Reading a nanobody interface with immunity protein 7

The surface this nanobody covers is a face of beta strands, with their adjoining loops, on immunity protein 7 of a polymorphic toxin system from Oryzihumus leptocrescens.

Target sequence: MPAGGHPDPTAYRAVEGRLRAATDRGAVLDDPSDTELLGLLEDIDAGEGSCLIVERLDDRSGQTYVQVLRTEADPGWEVEHRAGSPERHFHTVVGDIESAHHLVAGWALDRPDWLGSVPWTRVEFNP

Starting nanobody: QVQLVESGGGSAQPGGSLRLSCAVSGSIGRINVMGWFRQAPGKQRELVARIKALNGSKNYADSVKGRFTISRDNGWNTVYLQSNSLKPEDSAVYYCNVIGQDEDTGKLYNYWGQGTQVTVSS

Predicted starting complex, target first:
């Protein structure tokens, strides 16, 4: 039994949750379900905040996420995703919560159809 | 450090005007949305006005439409609320709100000022 070289038992646990969802109103959910993601978007649709981010926590650089902006100033849901680096940051606008949820849940749960379902525009950040 | 500093609050008589300002400083990144909210005693905070940086689109609460105008300077360092034809029901703490996007991480952040009191006497 090679227990002598083993770090404390909490080191066996992978980072708690592989995803973290957070809103600008302070909601935080680890490993959110499809339904929980829809609930956060419904809160935003009702005016209970404007921003949602979902991050992959195993990317410790913080460069792998999807985020959503919904404001009362414009129709539409702005969705962005970053695929590991500032050079891979993409933006789209969708017309309804169902489309926003499709993108967010698709990204979060690694579904096959979300990326190709809308036209993405690359956004340039400070090179 | 990001700071939002409201000014221009105070007392007014019914029918009067006040011009609120919110100065934005610090590493806020690219401005996405600026706006004003208000909260009267015993009420929930409510949207008053918002302006979107991308296209200049504006939204107003029904209770202030035609009386209040949101605007900003050319550099998006200051957002204004011109509050005309004031009524006692406009009395509230007014909060500046800014949604910025970090230039390095690309993440959206929501910032709030500490508020400025507007009091309209009867």
């Amino acid at each position: 039994m090679p227990a002598g070289g083993h770090p404390d038992p909490t080191a066996y646990r992978a980072v708690e949750g592989r995803l973290r969802a957070a809103t600008d109103r302070g909601a935080v959910l680890d490993d959110p379900s499809d339904t929980e993601l829809l609930g956060l978007l419904e809160d935003i649709d009702a005016g209970e905040g404007s921003c949602l981010i979902v991050e992959r926590l195993d990317d410790r650089s913080g460069q792998t996420y999807v985020q959503v902006l919904r404001t009362e100033a414009d129709p539409g849901w702005e969705v962005e995703h970053r695929a590991g680096s500032p050079e891979r940051h993409f933006h789209t606008v969708v017309g309804d919560i169902e489309s926003a949820h499709h993108l967010v849940a698709g990204w979060a749960l690694d579904r096959p159809d979300w990326l190709g379902s809308v036209p993405w525009t690359r956004v340039e950040f400070n090179p | 450090q990001v700071q939002l500093v409201e000014s221009g609050g105070g007392s007014a008589q019914p029918g009067g005007s006040l011009r609120l300002s919110c100065a934005v400083s610090g590493s806020i990144g690219r401005i996405n949305v600026m706006g004003w909210f208000r909260q009267a005693p015993g009420k929930q905070r409510e949207l008053v006005a918002r302006i979107k940086a991308l296209n200049g689109s504006k939204n107003y609460a029904d209770s202030v439409k035609g009386r209040f105008t949101i605007s900003r300077d050319n550099g998006w360092n200051t957002v204004y609320l011109q509050s005309n034809s004031l009524k006692p029901e406009d009395s509230a703490v007014y909060y500046c709100n800014v949604i910025g996007q970090d230039e390095d991480t690309g993440k959206l952040y929501n910032y709030w000022g500490q508020g400025t009191q507007v009091t309209v006497s009867s």

Residues are numbered sequentially along each chain, not by an antibody scheme. The binder's CDR3 lies across target strand residues including Y65, Q67 and L69, its CDR2 meets the target loop from T71 to D74, and its CDR1 reaches target F125. All structures and binding outcomes here are computed, and none has been checked by experiment. Each step alters the template, meaning the best design so far.

Step 1. Binder G106, in CDR3, hydrogen bonds through its backbone to target Y65 and Q67. Does the G106F variant lose or gain affinity relative to the template? Prediction: It loses a great deal, so glycine stays. The ring rests against target R82 and F125, but the binder shifts, losing the Y65 bond and the bond from its D104 backbone to target R82. There is probably too little room for a large side chain.

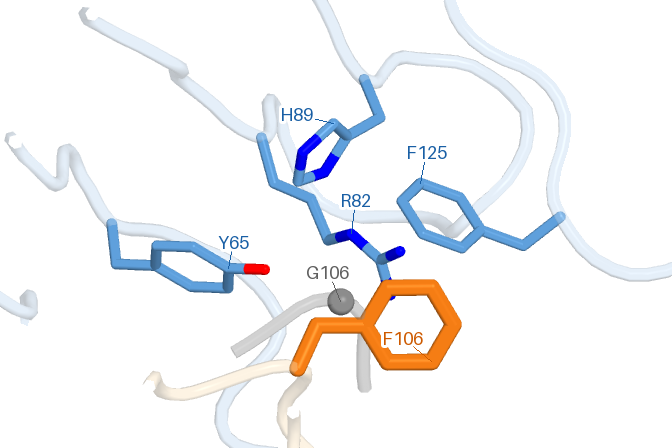
G106F with target Y65, R82, H89 and F125; in close-ups the old side chain is gray, the new one orange and the target's residues blue. Throughout, dashed lines are the polar contacts of just the one model drawn; only those that persist from model to model count as bonds in the text.

Step 2. In CDR2, binder S57 lies against target A73 and hydrogen bonds to D74. Does S57A improve the fit at the interface? Prediction: Yes, modelled binding improves, and S57A joins the template. Alanine only grazes A73 and gives up the hydrogen bond, while binder R50 gains contact with target T71. A smaller side chain may let CDR2 settle more comfortably against this loop.

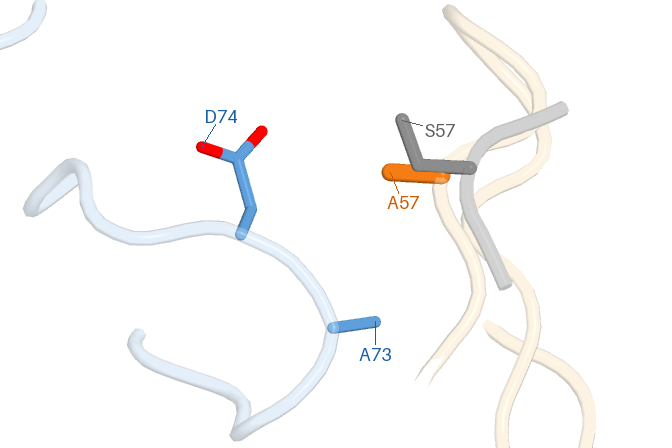
S57A with target A73 and D74.

Step 3. Binder I99 packs against target C51 and L69, while binder D102, also in CDR3, just brushes target F125. If you try I99P+D102A, what outcome do you anticipate? Prediction: A steep decline, and neither change is kept. Proline contacts target T71 instead, alanine still only brushes F125, and binder K52 loses its salt bridge to target E78. Lost hydrophobic packing and proline's rigid backbone are plausible causes, but the two changes cannot be separated here.

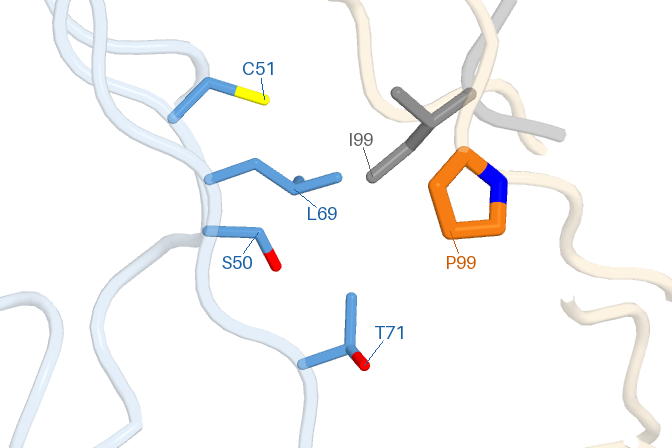
I99P with target S50, C51, L69 and T71.

Step 4. I99V trims one carbon from the binder side chain that touches target C51 and L69. Does affinity rise or fall? Prediction: It falls, so isoleucine stays. Valine keeps L69 but loses C51, and CDR2 loses polar contacts with target E72 and D74. This hydrophobic patch seems to need isoleucine's full reach.

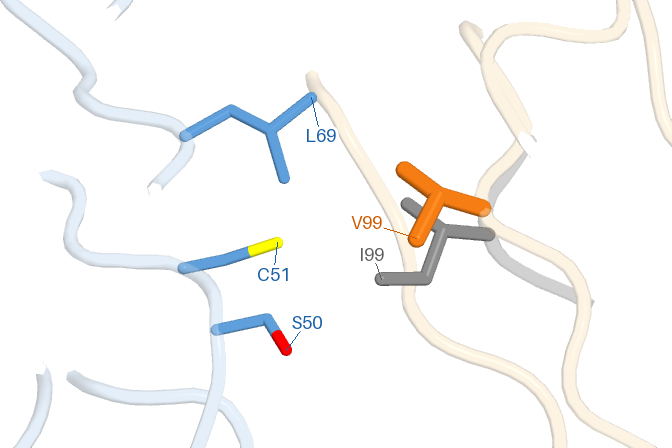
I99V with target S50, C51 and L69.

Step 5. Binder D104, in CDR3, makes a backbone hydrogen bond to target R82. Does D104Y improve complementarity? Prediction: No, computed binding is about the same, and aspartate stays. Tyrosine keeps the bond, and binder L108 picks up contact with target L69. A contact made by the main chain probably depends little on this side chain.

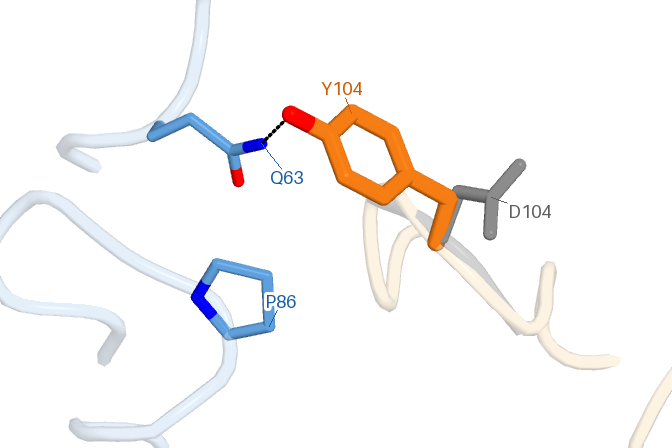
D104Y with target Q63 and P86.

Step 6. Binder K107, in CDR3, lies along target I53 and Y65, forms a salt bridge with E55, and hydrogen bonds with G62 and Y65. What would you expect from K107A? Prediction: A large decline, so lysine stays. The variant cannot be placed reliably on the target, leaving no new contacts to inspect. Lysine likely suits this site twice over, its carbon chain covering nonpolar surface while its charged tip meets the acid.

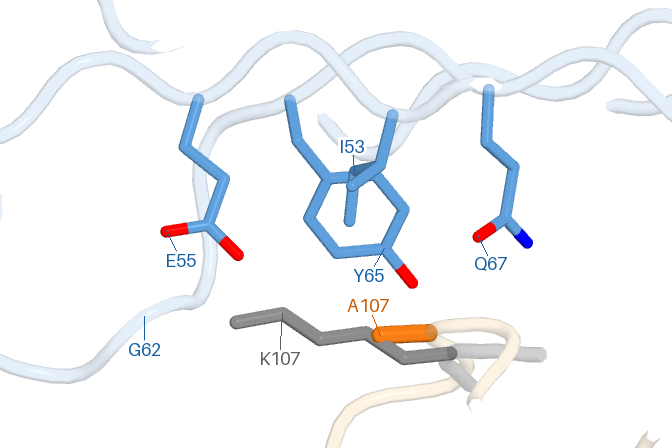
K107A with target I53, E55, G62, Y65 and Q67.

Step 7. G106R puts a long, flexible side chain on the binder glycine whose backbone bonds to target Y65 and Q67. Is affinity gained or lost? Prediction: Much is lost, and the change is dropped. No trustworthy binding arrangement emerges. Since phenylalanine also fares badly, bulk or the loss of glycine's backbone freedom is a likelier explanation than charge alone.

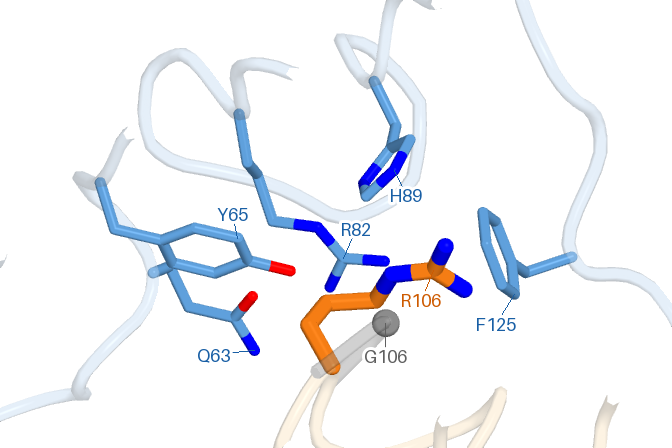
G106R, laid onto the template's pose, with target Q63, Y65, R82, H89 and F125.

Step 8. Binder K58, in CDR2, makes only glancing contact with target A73. Does K58I make the surfaces fit better? Prediction: Yes, modelled binding improves, and K58I is carried forward. Isoleucine hardly touches A73 either, but binder V33 now meets target L69, and binder K52 and L54 rest against target E78. The residue's own contacts do not explain the gain, which may come from a subtle repositioning of the loop.

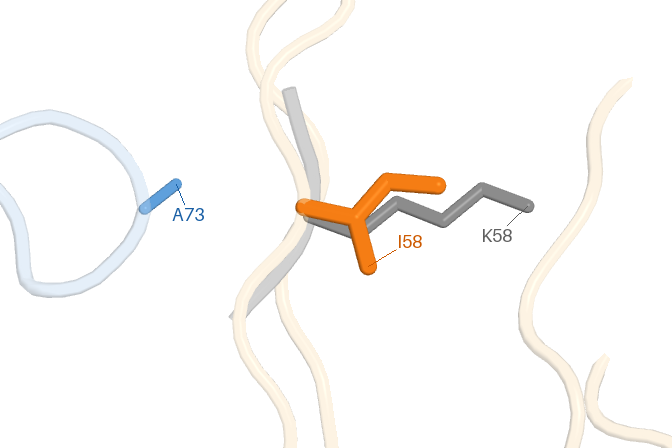
K58I with target A73.

Step 9. Binder L54, in CDR2, rests against target E78. What do you anticipate from L54R? Prediction: Essentially no change, and leucine stays. Arginine keeps that contact and forms salt bridges with target D74 and E78, while binder K52 stops packing against E78 and binder L108 leaves target L69. The new charge pairs may merely offset those losses and the cost of shedding water.

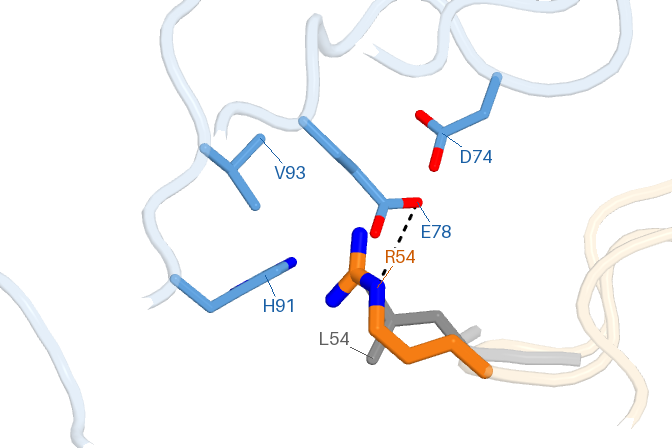
L54R with target D74, E78, H91 and V93.

Step 10. L54W replaces that same leucine against target E78 with a broad aromatic ring. Does the variant lose or gain affinity? Prediction: It loses affinity and is set aside. Tryptophan scarcely reaches E78, and binder N32 and V33 both lose contact with target L69. A rigid ring may fit this acidic edge less easily than leucine or flexible arginine does.

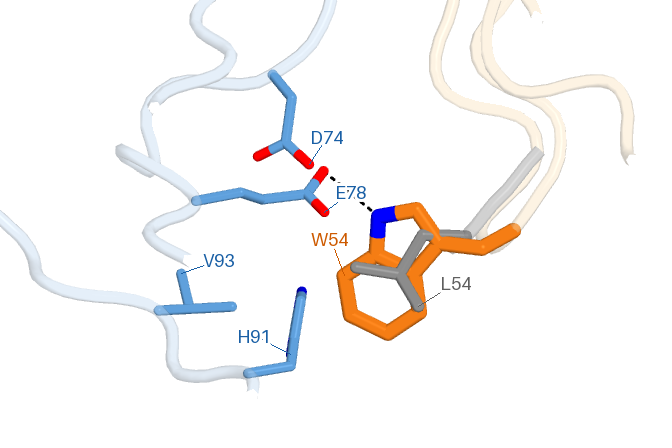
L54W with target D74, E78, H91 and V93.

Step 11. Binder K52, in CDR2, lies against target D74 and E78 and forms salt bridges with both. Does K52Y improve complementarity? Prediction: No, computed binding is essentially unchanged, and lysine stays. Tyrosine leans on target T71 and E72 and hydrogen bonds to the E72 backbone, while binder V33, L47 and R50 lose packing there. One set of contacts apparently substitutes for another.

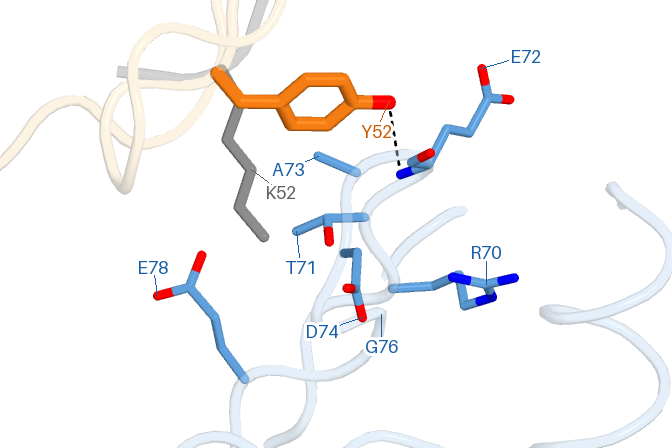
K52Y with target R70, T71, E72, A73, D74, G76 and E78.

Step 12. Binder N110, in CDR3, touches target D24 and hydrogen bonds to it. If you try N110K, what happens to binding? Prediction: Little or nothing, so asparagine stays. Lysine keeps the contact and forms a salt bridge with D24. Elsewhere, binder A57 gains contact with target A73 and binder L47 loses target E72. The aspartate seems about equally well served by a neutral or a charged partner.

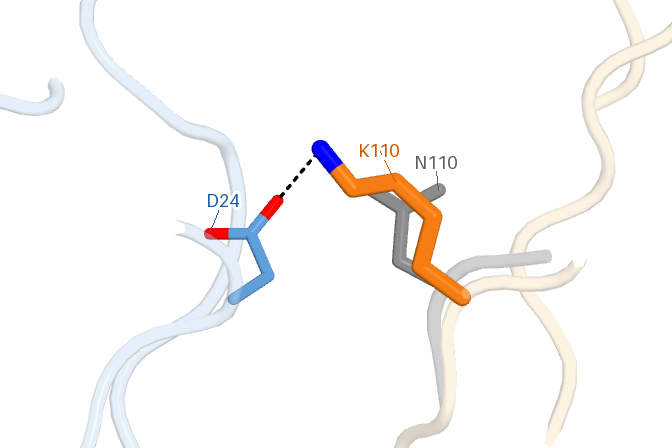
N110K with target D24.

Step 13. D104E lengthens the acidic side chain of the binder residue whose backbone bonds to target R82. Does it gain or lose affinity? Prediction: Neither, and the template stands. The backbone bond persists, and binder A57 gains contact with target D74. With aspartate, glutamate and tyrosine faring alike, the main chain appears to be what counts.

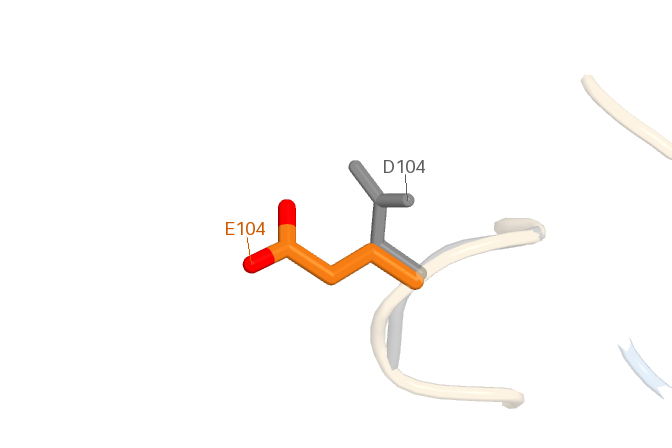
D104E, with no target residue near enough to be drawn.

Step 14. Binder R50, in CDR2, hydrogen bonds to target S50, touches T71 and forms a salt bridge with E72. Does R50L give a better fit? Prediction: No, modelled binding holds level, and arginine stays. Leucine sits against target E72 and A73, and some contacts elsewhere lapse, including binder V33 with target L69. Nonpolar contact with the loop may make up for the lost polar bonds.

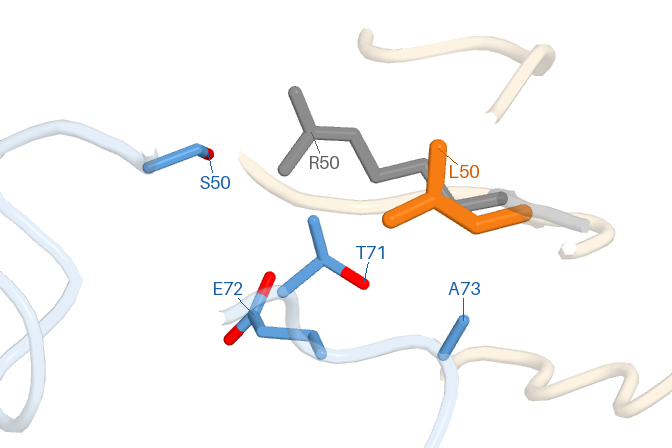
R50L with target S50, T71, E72 and A73.

Step 15. Neither binder G29, in CDR1, nor binder Y109, in CDR3, has a lasting contact with the target. What do you expect from G29A+Y109R? Prediction: An improvement, and both changes enter the template. Alanine now packs against target F125, while arginine finds no steady partner. Binder R30 gains contact with target V123, and CDR2 gains some contacts and loses others. Better coverage of the target's hydrophobic tail is a plausible reason, but neither change is tested alone, so neither can take the credit.

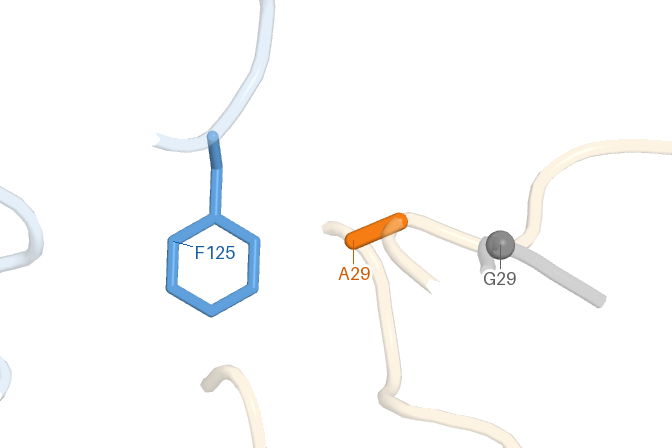
G29A with target F125.

Step 16. Binder N32, in CDR1, touches target L69, and binder T105, in CDR3, bonds through its backbone to target Y65 and R82. Does N32Q+T105N lose or gain affinity? Prediction: Neither, and the pair is not kept. Glutamine holds L69 and adds a hydrogen bond to target E78, while asparagine preserves the backbone bonds. The added bond may be worth little more than the bonds to water it replaces.

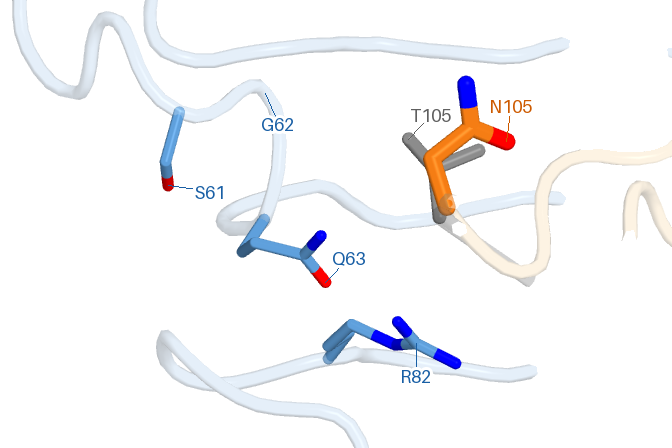
T105N with target S61, G62, Q63 and R82.

The best design overall carries G29A+S57A+K58I+Y109R. It is predicted to bind far better than the starting nanobody, and its interface is modelled with confidence.

Final sequence: QVQLVESGGGSAQPGGSLRLSCAVSGSIARINVMGWFRQAPGKQRELVARIKALNGAINYADSVKGRFTISRDNGWNTVYLQSNSLKPEDSAVYYCNVIGQDEDTGKLRNYWGQGTQVTVSS

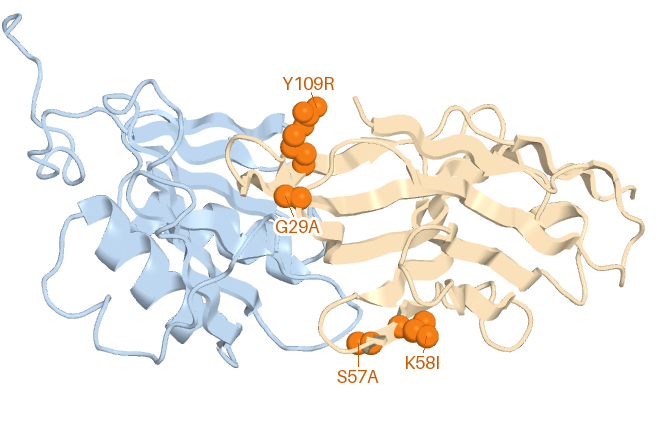
The whole final complex, with the target pale blue, the binder pale orange and the side chains that differ from the start as orange spheres.

What does this target want from a binder? The predictions favor a CDR3 whose backbone, from positions 104 to 108, hydrogen bonds to target Q63, Y65, Q67 and R82. They favor glycine at binder position 106, lysine at 107 to span target I53 and Y65 and reach E55, and isoleucine at binder position 99 to cover target C51 and L69. Around that core, they favor a small alanine at 57 and a hydrophobic isoleucine at 58 in CDR2, along with the binder pair A29 and R109, whose alanine meets target F125.

Binder positions 50, 52, 104 and 110 tolerate the alternatives tried, as do 32 and 105 together, and new salt bridges from 54 or 110 bring no predicted gain. The predictions argue against bulk at binder position 106, stripping the side chain at 107, shortening the one at 99, and tryptophan at 54.